# Shaping a nanobody against an MmcQ/YjbR protein

A tyrosine on a loop of the target, a bacterial MmcQ/YjbR family DNA-binding protein, sits surrounded by nanobody side chains. All structures and binding effects described here are computed predictions, and none is a laboratory measurement.

Target: MTRNDKRDRVTAICEALPGAQHTDQGDHAIYRARGKVFAYFLDNHHGDGILSVCVKSQLGENLDRARLEPERFYLPAYIGPRGWFGMRLDRGRVRWREVAELVEQSYRLTAPKSLIEKLDGARRAPQVISRRPLRSP

Starting nanobody: QVQLQESGGGLVQAGGSLRLSCAGSGRTSSLLVMAWFRQAPGKEREFVSSISLESGTAVYRDSVKGRFTIARDNAANAVYLQMNSLKPEDTAVYYCAAHGDDMLNEYWGQGTQVTVSS

In silico complex, binder last:
């Protein structure tokens, strides 16, 4: 996948969440829900040579991820102190299901309760008994 | 809207110590993180350390861990960088930076020179 393909995939993951929007800034993207930032796509931020999706976790969890799996996770320069960590998209095969899980975790830590309730309601929607399209979000 | 002013730079011998200060003024109540970057001649600006103004949690570039300590003074809208065991490769202009909720909207100081002689 190209850098642009990875950026597009991160954008699709983020914008599947209720009320999510993005702003592009150069090669970077910022993902917000009702004005609150819940994820970044970063490409060589401050010359670090890293392509990543950055998400928020509980304080300490971000440090543990970066310590235990330094080939996959790192602490971004600015936002690490606030419980954020980066998942590298430039090392080996990207685990896109994991990207989606980490993005949703960050969204749940940052988004207003009303949007989280909307997300929870959508996940509890009654199952349709007929076949489901495999490509439906 | 936010102004940052660094101080405390100077000339020091290898193995020595220096303390940098950064004072913020203007609309500082929206700031969430303050940080130090540095730029050596002919090199790109690089991250040194950052601190959350909310929690006091700090992050360090690997090459300075154990030698540098960042600290905050929220009452003074200031941060400090204590630099110990200085090496010639620490020679650079040190810049204070800050941001609020959007880390890509950054405020920068003018820089202060640190020179470490062998």
């Amino acid at each position: 996948m190209t850098r642009n393909d990875k950026r597009d995939r991160v954008t699709a993951i983020c914008e599947a969440l209720p009320g999510a929007q993005h702003t592009d800034q150069g090669d970077h993207a910022i993902y917000r829900a009702r004005g609150k930032v819940f994820a970044y796509f970063l490409d060589n931020h401050h010359g670090d040579g890293i392509l990543s999706v950055c998400v928020k976790s509980q304080l300490g969890e971000n440090l543990d991820r970066a310590r235990l799996e330094p080939e996959r996770f790192y602490l971004p320069a600015y936002i690490g102190p606030r419980g954020w960590f980066g998942m590298r998209l430039d090392r080996g095969r990207v685990r896109w299901r994991e990207v989606a899980e980490l993005v949703e975790q960050s969204y749940r830590l940052t988004a207003p309760k009303s949007l989280i309730e909307k997300l929870d309601g959508a996940r509890r929607a009654p199952q349709v008994i007929s076949r489901r399209p495999l490509r439906s979000p | 809207q936010v102004q940052l002013q660094e101080s405390g730079g100077g000339l020091v011998q290898a193995g020595g110590s220096l303390r940098l200060s950064c004072a913020g003024s203007g609309r500082t109540s929206s700031l969430l993180v303050m940080a130090w970057f540095r730029q050596a001649p002919g090199k790109e600006r690089e991250f040194v350390s950052s601190i959350s103004l909310e929690s006091g949690t700090a992050v360090y570039r690997d090459s300075v861990k154990g030698r540098f300590t960042i600290a905050r003074d929220n009452a003074a809208n200031a941060v400090y960088l204590q630099m110990n065991s200085l090496k010639p490769e620490d020679t650079a202009v040190y810049y204070c930076a800050a941001h609020g909720d959007d880390m890509l909207n950054e405020y920068w100081g003018q820089g202060t020179q640190v020179t470490v002689s062998s």

Numbering runs sequentially along each chain, without an antibody scheme. That tyrosine is target Tyr78, and it meets the binder's framework and its CDR1 and CDR3 loops. CDR2 lies along target Ala77 and Pro81, while CDR3 also reaches strands carrying target Gln25, His28, Ile30 and Tyr40. Each variant is compared with its parent, the best design so far.

## The strand surface and the Pro81 loop

What do S55D, T57S and L104I do together? Binder Ser55 grazes target Leu59 and Pro81, and Thr57 rests on Pro81. Binder Leu104 contacts target Gln25, His28, Ile30, Tyr40 and His45, with a backbone hydrogen bond to Gln25. Predicted affinity decreases, and no reliable pose emerges to explain why.

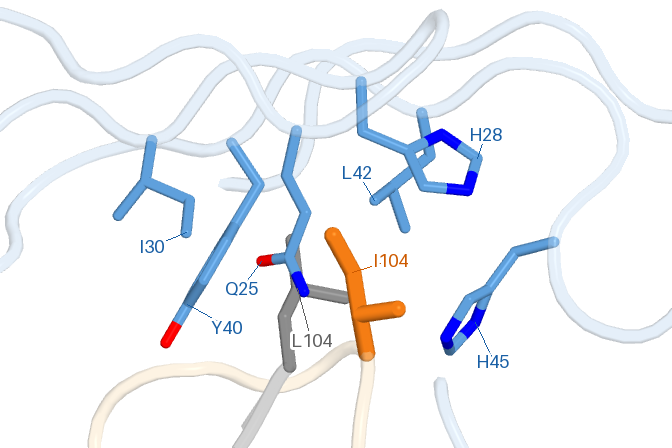
L104I beside target Gln25, His28 and Tyr40, with the old side chain gray, the new one orange and target residues blue. These views use one predicted model apiece and draw its polar contacts as dashes; the text counts only contacts that most of the models share.

How does L104F alone fare in that same patch? It is predicted to improve binding and becomes the parent. Phe104 loses the backbone bond but keeps leucine's neighbors and adds target Leu42, while binder residues 99 to 101 gain contacts with target Arg82. A broad ring probably covers this partly aromatic surface better.

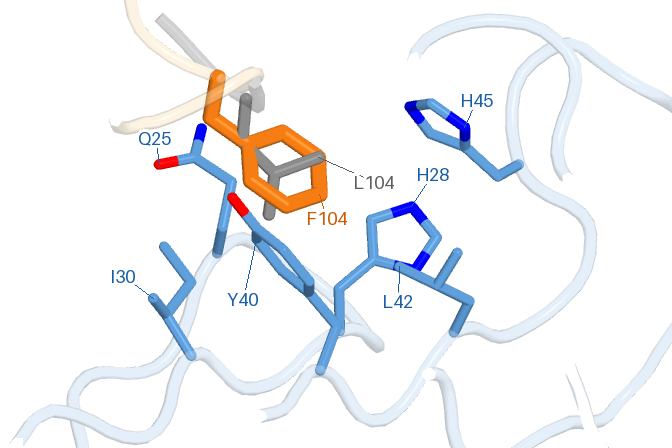
L104F among target His28, Ile30, Tyr40 and Leu42.

What if F104L comes with V33F and S52R? Binder Phe104 covers the strand patch, Val33 touches target Tyr78 and Arg82, and Ser52 meets target Pro81. Predicted affinity decreases sharply, leaving no dependable pose. Both crowding and the lost ring at 104 could contribute.

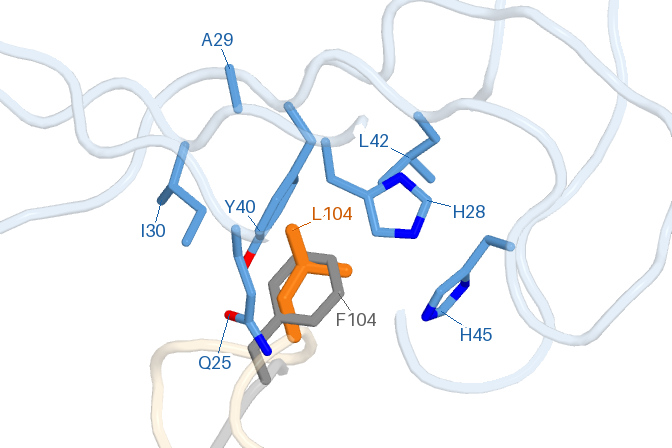
F104L facing target His28, Ile30 and Tyr40.

## Around the target's arginines and Tyr40

What follows from L32A, which shortens a binder leucine lying against target Arg82? It is predicted to impair binding. Alanine still reaches Arg82, but binder His99 no longer does, so a longer side chain may help position the arginine.

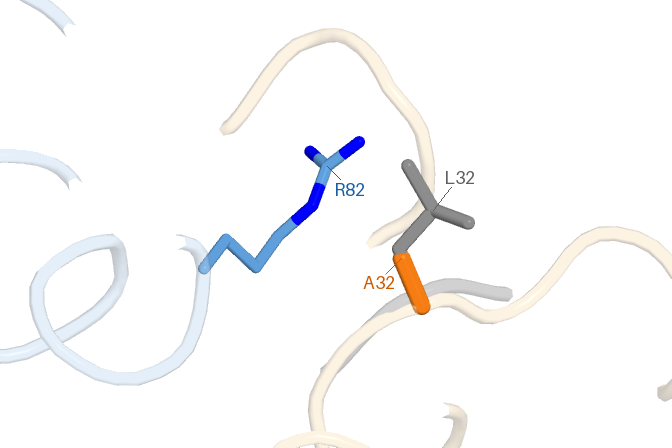
L32A next to target Arg82.

How about L32F, S52N and D102N? Binder Leu32 and Ser52 touch target Arg82 and Pro81 respectively, and binder Asp102 forms a salt bridge with target Arg32. Predicted affinity decreases greatly. Phe32 keeps its contact, Asn52 hydrogen-bonds to the Pro81 backbone, and Asn102 meets target Tyr40. However, the salt bridge and CDR3 backbone bonds to Arg82 and Tyr40 disappear, perhaps outweighing the additions.

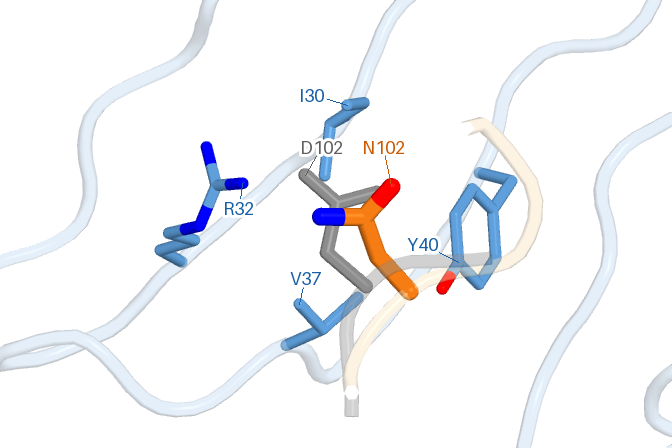
D102N near target Arg32 and Tyr40.

What happens when L32R replaces the leucine beside target Arg82 with another arginine? Predicted affinity is essentially unchanged, and the parent stays. The new side chain still lies against Arg82, and that contact may offset the repulsion between like charges.

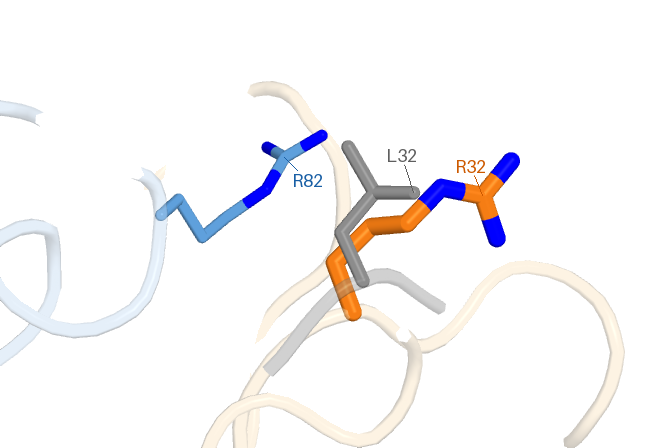
L32R alongside target Arg82.

Do T57V, D102N and E106D shift the balance? Binder Thr57 touches target Pro81, Asp102 pairs with target Arg32, and Glu106 hydrogen-bonds to target Tyr78. Predicted binding holds about level, so none is kept. Val57 adds target Leu59, Asp106 retains the bond, and Asn102 gives up the salt bridge, which therefore seems dispensable here.

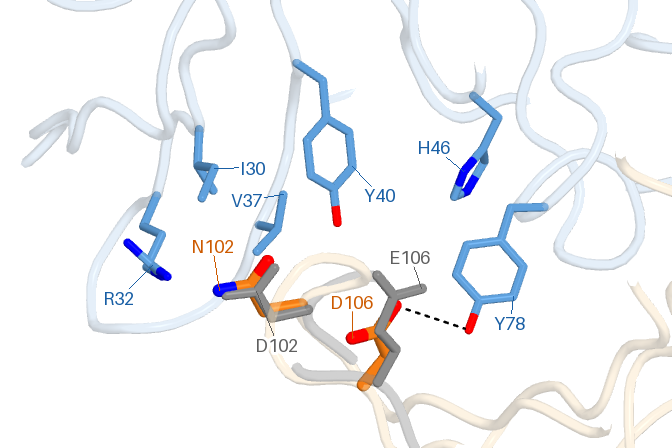
D102N and E106D with target Arg32, Tyr40, His46 and Tyr78.

What comes of combining L32K, T57V and M103I? Binder Leu32 and Thr57 contact target Arg82 and Pro81. Binder Met103 spans target Tyr40, Leu42, His45, Tyr78 and Ile79, with a backbone bond to Tyr40. Predicted affinity increases, and all three mutations pass into the new parent. Lys32 stays against Arg82, Val57 adds target Leu59, and Ile103 merely rests on Tyr40. Binder Glu106 also regains a hydrogen bond to target His46, but with so much lost, the contacts do not readily explain the gain.

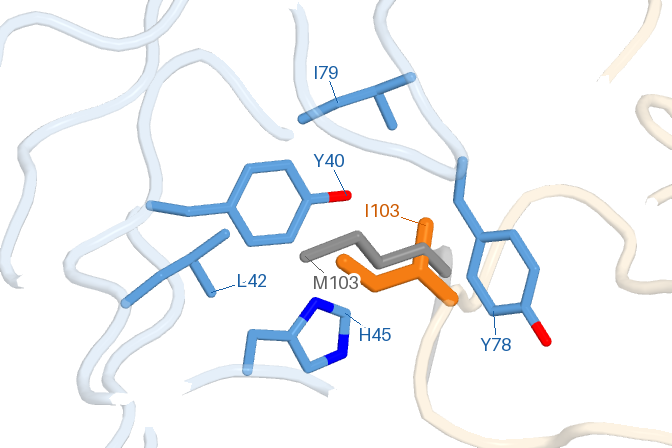
M103I amid target Tyr40, Leu42, His45, Tyr78 and Ile79.

## Ala77, Tyr78 and His46

Where do S50T, I51E and E106Q lead? Binder Ser50 hydrogen-bonds to the backbone of target Ala77, Ile51 skims target Pro81, and Glu106 bonds to target His46 while touching Tyr78. The set is predicted to impair binding severely. Yet Thr50 and Gln106 keep those bonds and add contacts. The cost may lie within the nanobody, where Glu51 puts a charge at a normally inward-facing position.

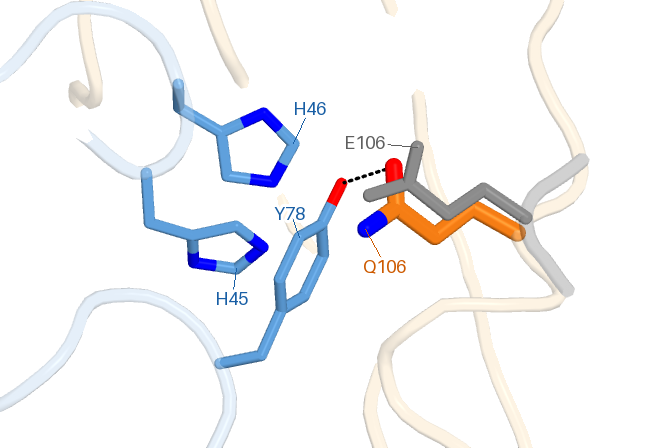
E106Q beside target His45, His46 and Tyr78.

And V57T, N105D and E106K? Binder Val57 touches target Leu59 and Pro81, Asn105 has no lasting partner, and Glu106 engages target His46 and Tyr78. Predicted affinity decreases steeply. Without a trustworthy pose, the charge reversal at 106 is only one suspect.

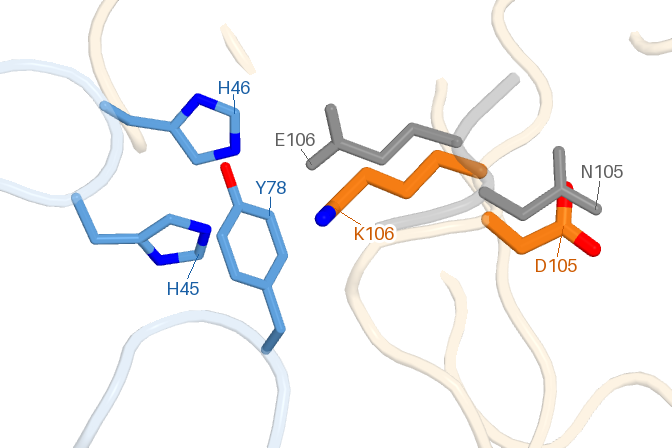
E106K and N105D near target His45, His46 and Tyr78.

## CDR3 on the strands, CDR2 on the loop

What is the effect of I51L, H99S and F104T? Binder Ile51 brushes target Pro81, His99 leans on target Tyr78, and Phe104 covers the strand patch. They are predicted to impair binding greatly. Leu51 remains peripheral, Ser99 hardly reaches Tyr78, and Thr104 loses target Tyr40 and His45. The smaller side chains probably leave both tyrosines less well covered.

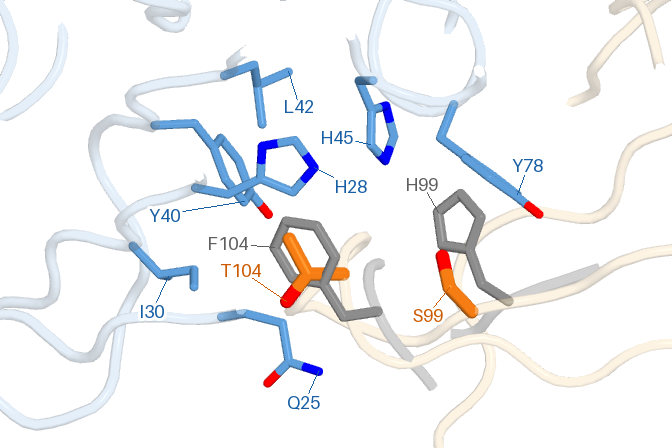
F104T and H99S with target Tyr40, His45 and Tyr78.

How do S52G, G100Y and F104N compare? Binder Ser52 rests on target Pro81, Gly100 grazes target Arg82, and Phe104 spans the patch. There is a large decrease in predicted affinity. Gly52 nearly loses Pro81, Tyr100 finds no stable partner, and Asn104 retains only target Gln25. Its new hydrogen bond there seems a poor trade for broad packing.

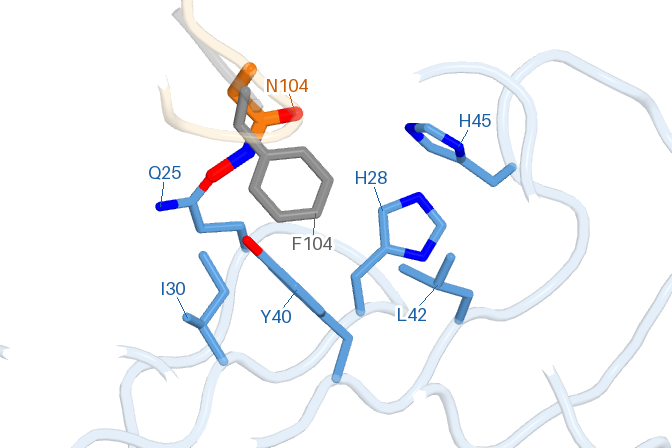
F104N facing target Gln25, His28 and Ile30.

What does F104D do by itself, replacing the ring against target Ile30 and Tyr40? Predicted affinity decreases drastically. The pose is uncertain, but burying a short, charged group on this surface would plausibly be costly.

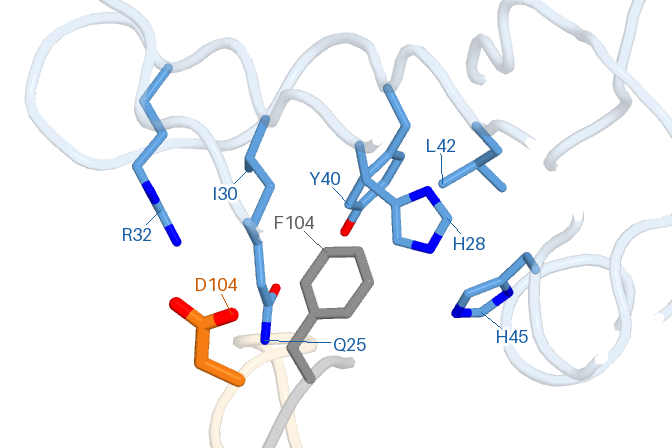
F104D near target Ile30, Arg32 and Tyr40.

And F104L alone, exchanging that ring for the original leucine? It is predicted to impair binding strongly. Leu104 keeps the other neighbors but misses target Tyr40, although polar contacts return elsewhere in CDR3. Hydrophobicity alone apparently cannot match the ring's shape.

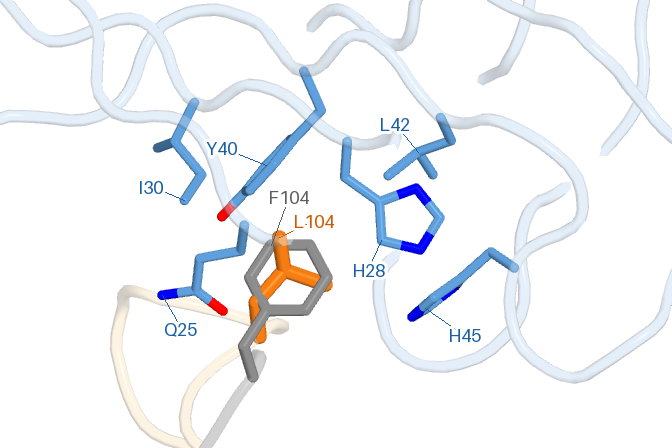
F104L among target His28, Ile30, Tyr40 and His45.

What about S50L, at the binder serine bonded to the backbone of target Ala77? Predicted affinity decreases sharply, with no convincing pose. Leucine's side chain cannot make that bond and may be too bulky for the space.

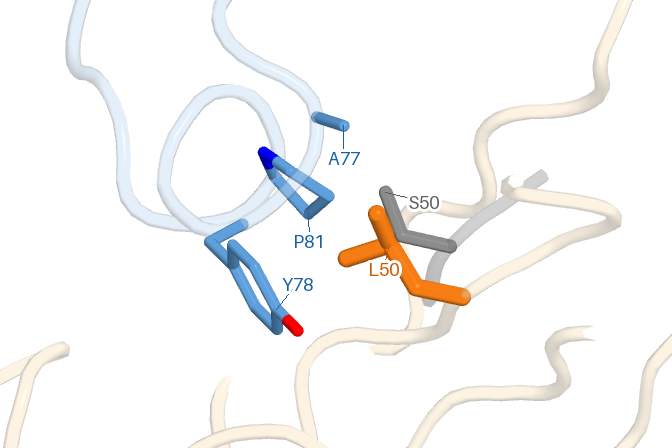
S50L beside target Ala77, Tyr78 and Pro81.

How does F104Y fare, adding a hydroxyl to the ring on the strand patch? It is predicted to impair binding severely. Tyr104 keeps target Gln25, His28 and Ile30 but loses Tyr40 and His45, suggesting that the hydroxyl displaces the ring.

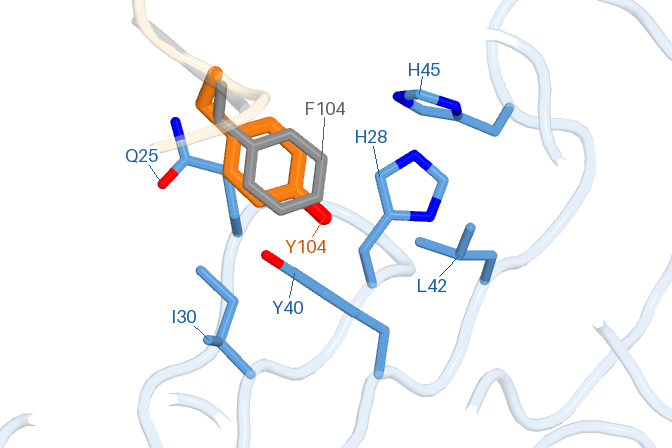
F104Y with target Gln25, Tyr40 and His45.

What if F104Y arrives with V57F and D101Y? Besides Phe104 on its patch, these replace binder Val57, against target Leu59 and Pro81, and binder Asp101, salt-bridged to target Arg82. Predicted affinity decreases greatly, and the pose is unresolved. F104Y is harmful alone, so the others' share is unclear.

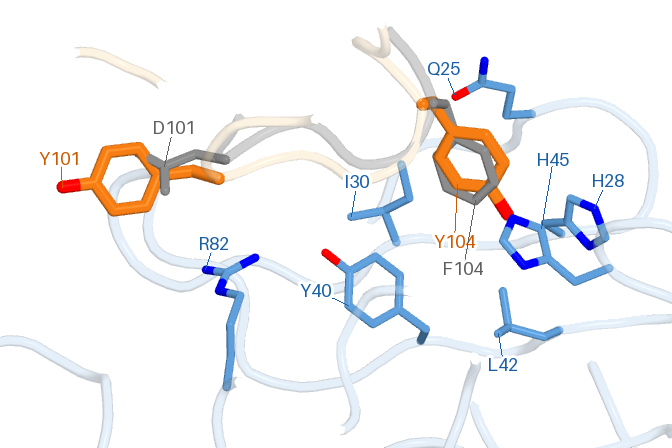
F104Y and D101Y near target Tyr40, His45 and Arg82.

What do I51L, V57L and F104T yield? Binder Ile51 skims target Pro81, Val57 contacts target Leu59 and Pro81, and Phe104 lies across the strands. The combination is predicted to impair binding heavily. No reliable pose is available, though losing the ring fits the earlier pattern.

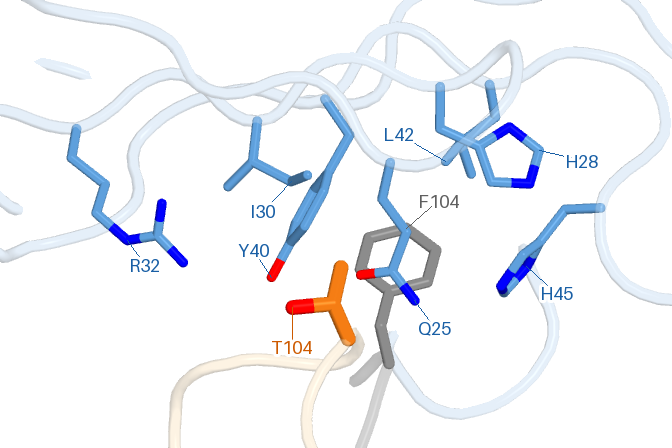
F104T beside target His28, Ile30 and Tyr40.

## The whole interface

The best design carries L32K, T57V, M103I and L104F. It has a confidently modelled interface and is predicted to bind far better than the start.

Its sequence: QVQLQESGGGLVQAGGSLRLSCAGSGRTSSLKVMAWFRQAPGKEREFVSSISLESGVAVYRDSVKGRFTIARDNAANAVYLQMNSLKPEDTAVYYCAAHGDDIFNEYWGQGTQVTVSS

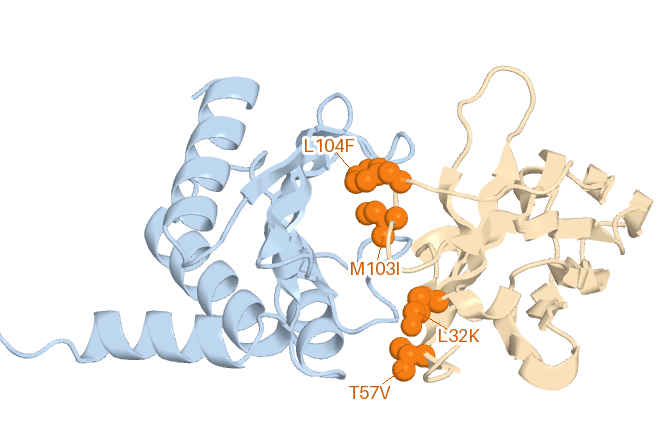
The final complex, with the target pale blue, the binder pale orange and side chains that differ from the start as orange spheres.

The predictions most clearly favor phenylalanine at binder position 104, reaching from target Gln25, His28 and Ile30 to Tyr40 and His45. Leucine, tyrosine and aspartate each do much worse as single mutations.

Around target Tyr78, the favored design keeps binder Val33, Ala35, Phe37 and His99, with Glu106 bonding to target His46. Along the same target loop, it places a small hydrogen-bonding serine at binder position 50, a compact valine at 57 and an acidic Asp101 opposite target Arg82. Binder position 32 seems to prefer a long side chain to alanine and tolerates positive charge. Lys32, Val57 and Ile103 are supported only as a set.

The predictions argue against leucine at 50, polar replacements at 104 and, less certainly, a charge at 51 or lysine at 106. On this target, they favor preserving close-fitting packing over collecting extra hydrogen bonds.